# Designing a small binder for a Bacillus replication-relaxation protein

An arginine sits on a helix just past three acidic residues, placing opposite charges side by side. It marks the binding site on our target, a replication-relaxation family protein from Bacillus carboniphilus, whose sequence here may cover just one domain. Every structure and effect described comes from computation rather than experiment.

Target sequence: MRKRDLNILDDLERFRCLTAEQIGKIHFCHTKNSYTNASFVVKRLRDRDYIDCNTNRRPFVYFPKSSRIKKNGQKIDHFLAISDFYIDLKRAKGLRFYHVEPSYMDIVRPDACMIWRQTAFFVEIQKSHYSTKVMDEKMKRYQKYYESGQWRELHFQNKDKARFPRIWIVANHQYKINIDSRIKVIQSQSVADLLEKIEKQPAKK

Starting binder, 68 residues: MSSDDYFQPGISPEEFRKQLELLAATDPSGHPRAPVREFGEEQIEAADSEERKRALQRVLDEFLAELR

Backbone model:
Amino acid sequence: MRKRDLNILDDLERFRCLTAEQIGKIHFCHTKNSYTNASFVVKRLRDRDYIDCNTNRRPFVYFPKSSRIKKNGQKIDHFLAISDFYIDLKRAKGLRFYHVEPSYMDIVRPDACMIWRQTAFFVEIQKSHYSTKVMDEKMKRYQKYYESGQWRELHFQNKDKARFPRIWIVANHQYKINIDSRIKVIQSQSVADLLEKIEKQPAKK
Amino acid sequence: MSSDDYFQPGISPEEFRKQLELLAATDPSGHPRAPVREFGEEQIEAADSEERKRALQRVLDEFLAELR
């Protein structure tokens, strides 16, 4: 099995599921025919029984054999959105690592935790209809985690200057956020939307 | 100036290996191979010479094989 095949299998495990287009953007981004190359590889891997596929929707969705989510389950679109956000971060450069649905002390389970451009983020992706109650409950859990102090022991923290990760809400609508002001929250529709907002900010000095 | 530089252009292969081990051992989602590979590839890209990049690549490849 080729090195790239193994990397694709590892990413199917990390992201839980991916489309061929997403695999193309992740593992064939430097090629002219990224979707076609990805499609050929996933066909080979599926024919050899290394991966599973949901063919009951478009686009087709691929899963690792060890899949922890249901092949026809309700969470597919959610995980695909987490993967799309990762792809946008990779294209923007500066991504150190990206954890998908990590769990911290049974208090919080962000959609992702990552370091991008030297800043740590907990990521909350809410692409569905506006849900203020769900977001309020998530903010309460982040407040509880902040107060626990256990975030200082996260693997990426500098021992001498631990910083609570910023919360990045990725949504089509802007939420009204009520949380301790020491917890930094940013909101954007996408990576590109955030970058555009940063470009528009005047120099304060 | 920010002091959050996580990549060291002159990192030794031994120190690099320790960072990979820590990242794998503390993975909060149970799927360490992909984040480890990604971190390793970014550190390799930041390395200060082609000789260092090759040495780090060997360490990364060996460690990922061990995680299988």

That arginine is the target's R14, and its acidic neighbors are D10, D11 and E13. The site extends across strand residues R96 to H99 and onto loops carrying S103 and H155. Each design makes one replacement in the binder and is compared with the baseline, the best design up to that point.

## Design 1: R68M

Problem: The binder ends in a loop arginine. What does R68M do?

Solution: Predicted binding is much weaker, and the baseline stays. The arginine rests against target L6 and forms a salt bridge with D10, whereas neutral methionine keeps no steady contact. Binder R37 picks up a bridge to D10, but two hydrogen bonds disappear, from binder D27 to target H99 and between the backbones of binder P28 and target S103. The terminal charge may help seat the whole binder.

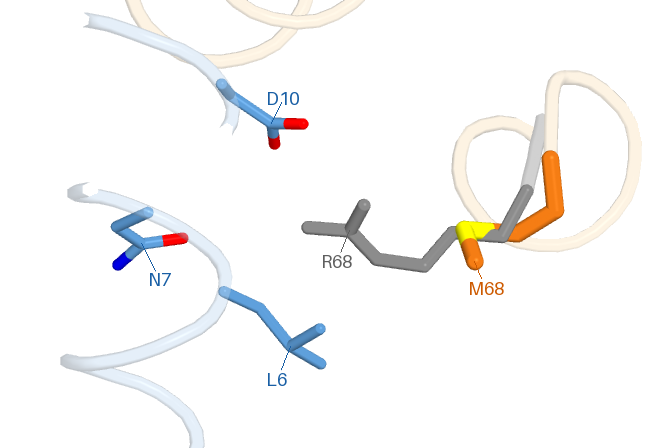
R68M beside target L6, N7 and D10, with the old side chain gray, the new one orange and target residues blue. These views use one predicted model apiece and draw its polar contacts as dashes; some don't hold up in repeat predictions, and the text doesn't count them.

## Design 2: Q8L

Problem: How does Q8L, a hydrophobic replacement in the binder's first loop, fare?

Solution: It gives weaker predicted binding and is dropped. Neither side chain touches the target consistently, so direct contacts do not explain the result. Elsewhere, binder Y6 gains contact with target F156, while binder T26 leaves target H155 and binder D27 loses its hydrogen bond to H99.

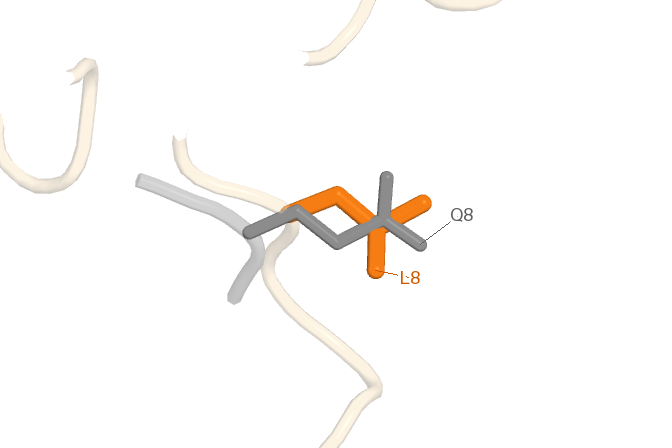
Q8L, with no target residue near enough to draw.

## Design 3: H31Q

Problem: Can glutamine stand in for the loop histidine just before the binder's second helix, as H31Q?

Solution: Predicted binding becomes much weaker, so histidine stays. Its ring lies against target E13 and R14, and a flexible amide may be a poor substitute for that flat surface. The variant cannot be placed reliably, which leaves the explanation tentative.

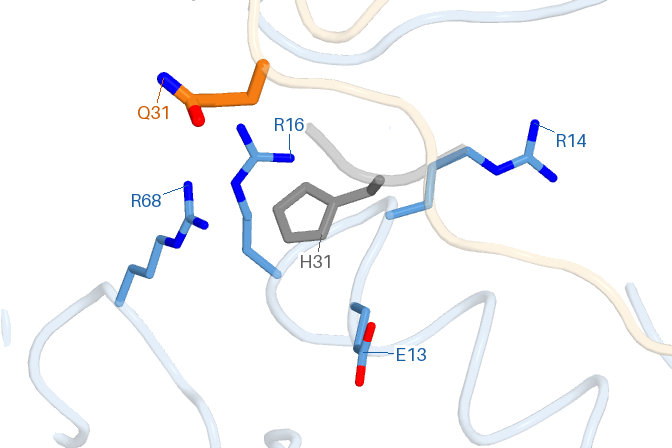
H31Q laid onto the baseline pose, near target E13, R14, R16 and R68.

## Design 4: Y6F

Problem: What follows when Y6F removes a hydroxyl from the binder's first loop?

Solution: Predicted binding is about the same, and the baseline keeps tyrosine. Both rings contact target R96 and Q118, and phenylalanine also reaches I115. The hydroxyl appears dispensable in this pose.

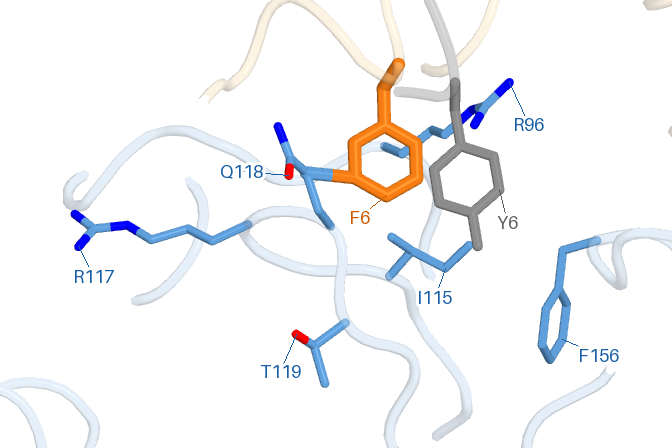
Y6F among target R96, I115, R117, Q118, T119 and F156.

## Design 5: F39D

Problem: F39D puts an acid in place of a ring on the binder's second helix. What is the effect?

Solution: The result is much weaker predicted binding, and phenylalanine is retained. F39 leans on target R96, and their backbones share a hydrogen bond. Aspartate could in principle pair with that arginine, yet the modelled complex becomes uncertain. The ring's broad nonpolar surface probably matters more than a possible charge pair.

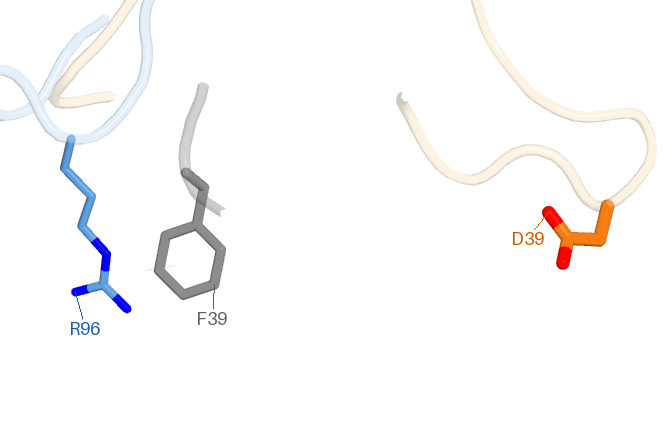
F39D laid onto the baseline pose, beside target R96.

## Design 6: R68E

Problem: What happens when R68E reverses the charge of the binder's last side chain?

Solution: Predicted binding is much weaker, leaving the baseline in place. No trustworthy pose emerges, but glutamate would bring a negative charge toward target D10, the arginine's salt-bridge partner. Together with R68M, this suggests that the position needs a positive charge.

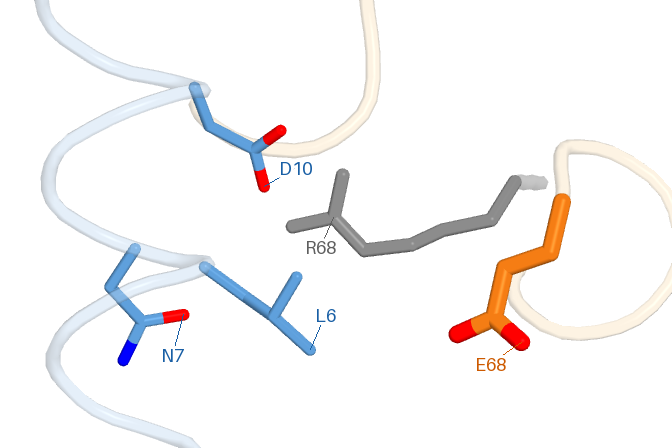
R68E near target L6, N7 and D10.

## Design 7: R33I

Problem: How does the binder respond to R33I, a branched hydrocarbon early in its second helix?

Solution: Predicted binding is stronger, and R33I enters the baseline. The arginine bridges to target D10 and E13, while isoleucine simply rests against D10. Binder A34 gains contact with target D11 and binder R68 hydrogen-bonds to N7, though binder Y6 leaves Q118. Exposed salt bridges can be worth little once the cost of shedding water is paid, and a shorter side chain may let its neighbors settle better.

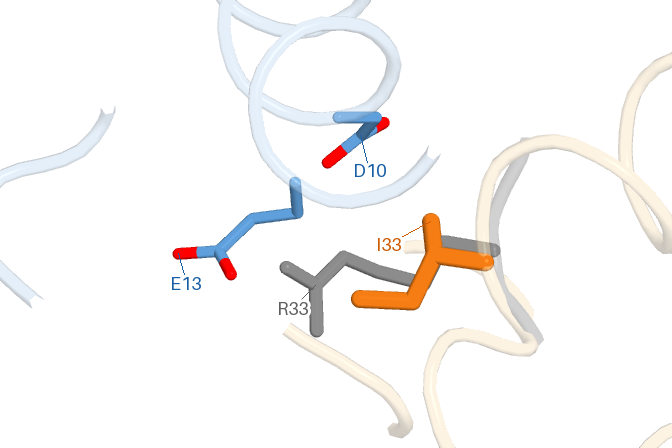
R33I next to target D10 and E13.

## Design 8: M1Q

Problem: Does M1Q, at the binder's very first residue, make a difference?

Solution: Predicted binding hardly changes, and the replacement is not kept. Methionine only grazes target Q118, and glutamine has no lasting partner. This tip seems to contribute little.

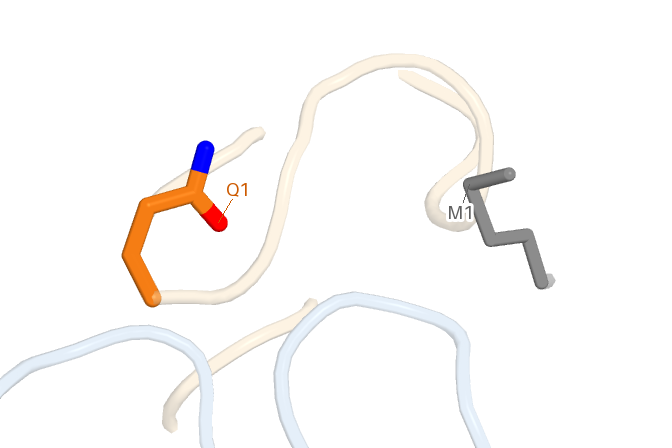
M1Q with the old binder laid onto the new pose and no target residue near enough to draw.

## Design 9: R37A

Problem: What comes of trimming an arginine in the binder's second helix with R37A?

Solution: Much weaker predicted binding rules it out of the baseline. R37 contacts target N7 and forms a salt bridge with D11, despite lying near the like charge of R14. Alanine makes no steady contact, and binder A34 also loses D11. Unlike R33, this arginine appears to be an important anchor on the acidic helix.

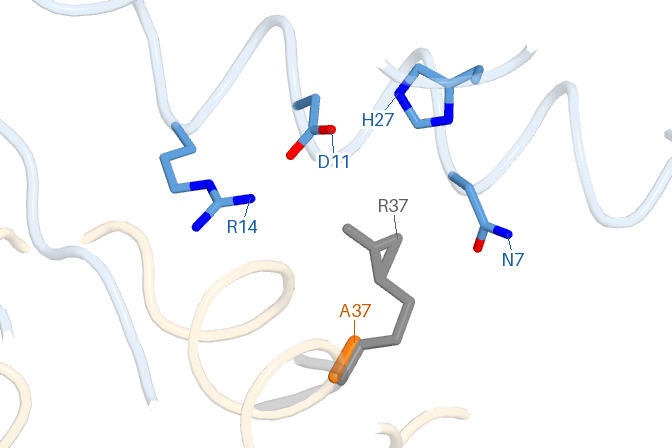
R37A near target N7, D11, R14 and H27.

## Design 10: P28L

Problem: A proline sits in the loop between the binder's first two helices. How does P28L fare?

Solution: Predicted binding is weaker, so the baseline is unchanged. Proline nestles against target H99, P102 and Y104. Leucine keeps Y104 and the backbone hydrogen bond to S103 but loses the other two contacts, although binder S29 now touches P102. Leucine apparently fits this surface less well than the compact ring.

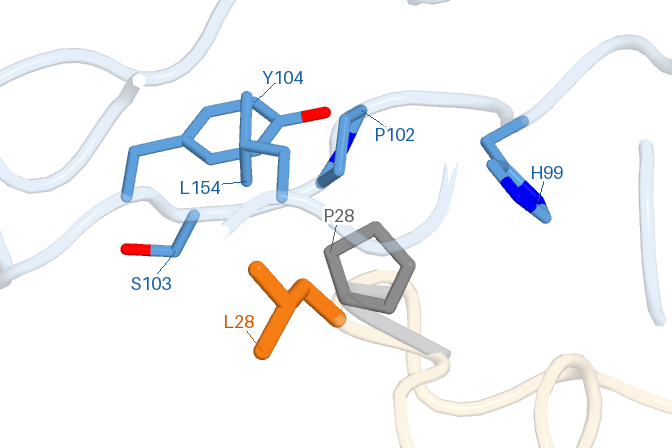
P28L among target H99, P102, S103, Y104 and L154.

## Design 11: P28R

Problem: What does a long, charged side chain do at the same position, as P28R?

Solution: This design has stronger predicted binding and becomes the baseline, carrying both R33I and P28R. Arginine forms a salt bridge with target E101 and lies against S103 and R109, despite the positive charges of R16 and R109 nearby.

The pose also shifts. Binder D4 now bridges to target R96, and binder D5 to K161 and R163. In exchange, binder H31, A34 and R37 lose their contacts with target R14, D11 and N7, respectively. The gain may owe as much to this repositioning as to the arginine's own contacts.

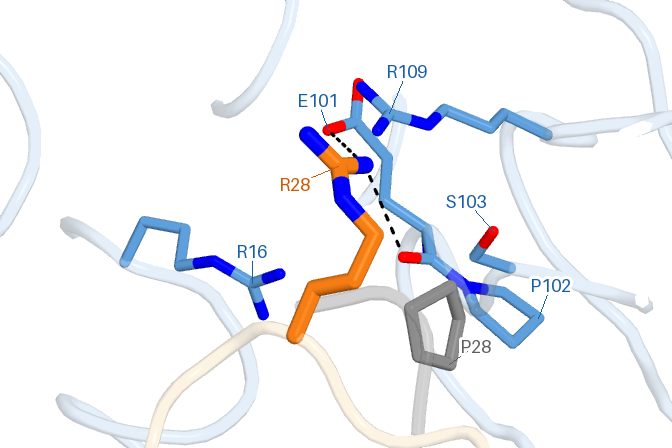
P28R with the old binder laid onto the new pose, near target R16, E101, P102, S103 and R109.

## Design 12: L22V

Problem: What is the effect of shortening a side chain in the binder's first helix with L22V?

Solution: Predicted binding stays about level, and leucine remains. Both residues touch target H155, so either size of hydrocarbon seems adequate.

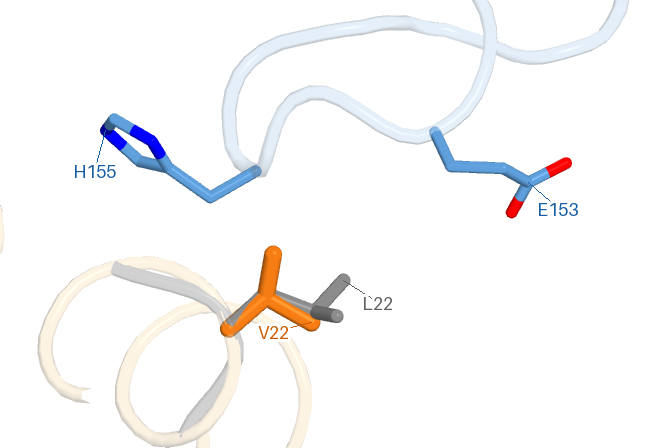
L22V beside target E153 and H155.

## Design 13: R28Q

Problem: What happens when R28Q makes the binder's new loop arginine neutral?

Solution: There is little change in predicted binding, and the baseline keeps arginine. Glutamine gives up the bridge to target E101 but avoids the like charges. It hydrogen-bonds to target R109, contacts P102 and S103, and bonds through its backbone to the target's R68. Since leucine does worse than proline here, the useful feature may be a long polar side chain, charged or not.

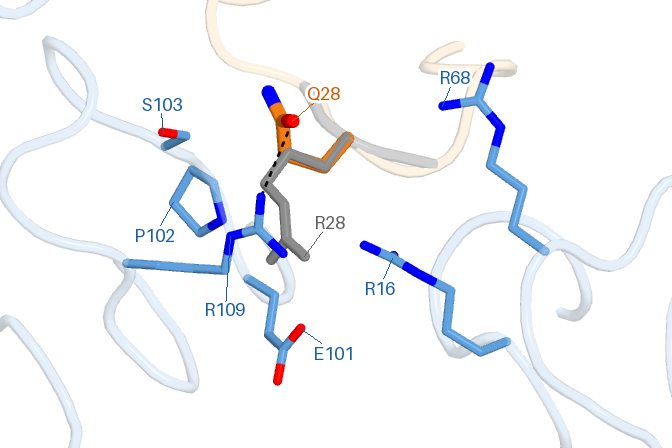
R28Q among target R16, R68, E101, P102, S103 and R109.

## Design 14: S3T

Problem: Does the extra methyl group of S3T matter in the binder's first loop?

Solution: Predicted binding is essentially unchanged, so serine stays. It only brushes target K161, and threonine makes no steady contact. Binder Q8 gains a contact with target N158, with no evident benefit.

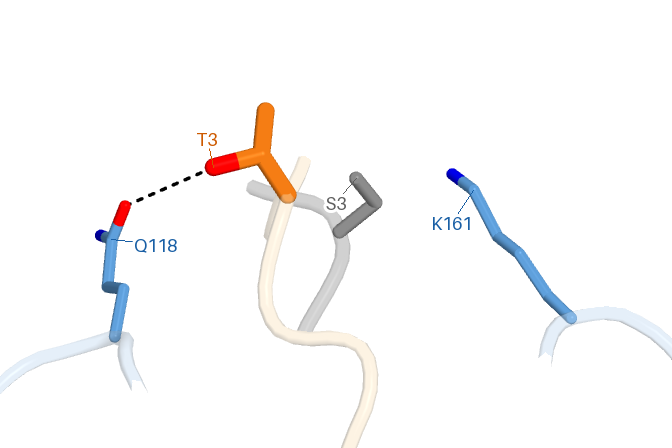
S3T near target Q118 and K161.

## Design 15: A34D

Problem: How does A34D, which adds an acid to the binder's second helix, turn out?

Solution: Predicted binding is much weaker, and alanine is kept. Its methyl group fits against target D10 and R14. Aspartate would probably crowd that space and repel D10 and D11, though the variant's placement is too uncertain to confirm this.

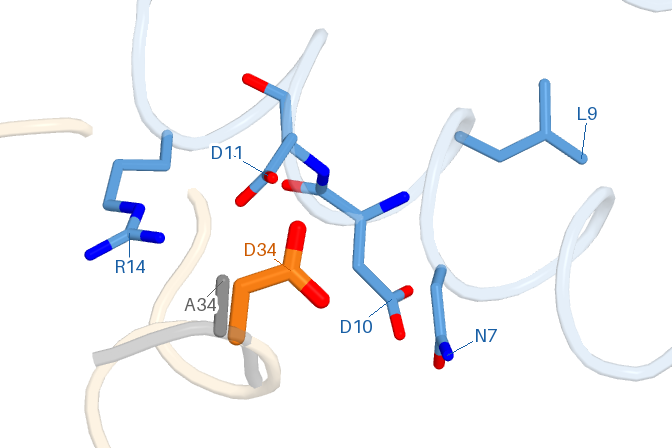
A34D laid onto the baseline pose, near target N7, L9, D10, D11 and R14.

## The resulting binder

The best design overall is design 11, which combines P28R and R33I. Its predicted binding is much stronger than that of the starting binder, and its interface is modelled with confidence.

Final sequence: MSSDDYFQPGISPEEFRKQLELLAATDRSGHPIAPVREFGEEQIEAADSEERKRALQRVLDEFLAELR

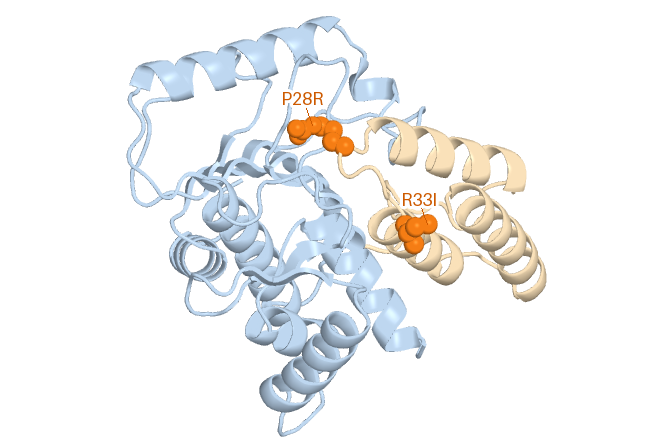
The final complex, with the target pale blue, the binder pale orange and side chains that differ from the start shown as orange spheres.

## What this target wants

Along the target's acidic helix, the predictions favor arginines at binder positions 37 and 68, a small residue at 34 and histidine at 31. At 33 they prefer isoleucine to arginine, so a salt bridge is not automatically worth keeping. Position 28 does best with a long polar residue, arginine or glutamine, facing target S103 and R109.

The predictions also favor keeping the ring at binder 39, which finally lies against target F97, H155 and F156. Binder L23 contacts the same region, while binder D4, D5, E15, E38 and E42 pair with the target's basic residues, though none of these six is tested by replacement. Positions 1, 3, 6 and 22 tolerate the modest changes tried.

The replacements to avoid, by these predictions, are acids at 34, 39 or 68, leucine at 8 or 28, glutamine at 31, and loss of the arginine at 37 or 68.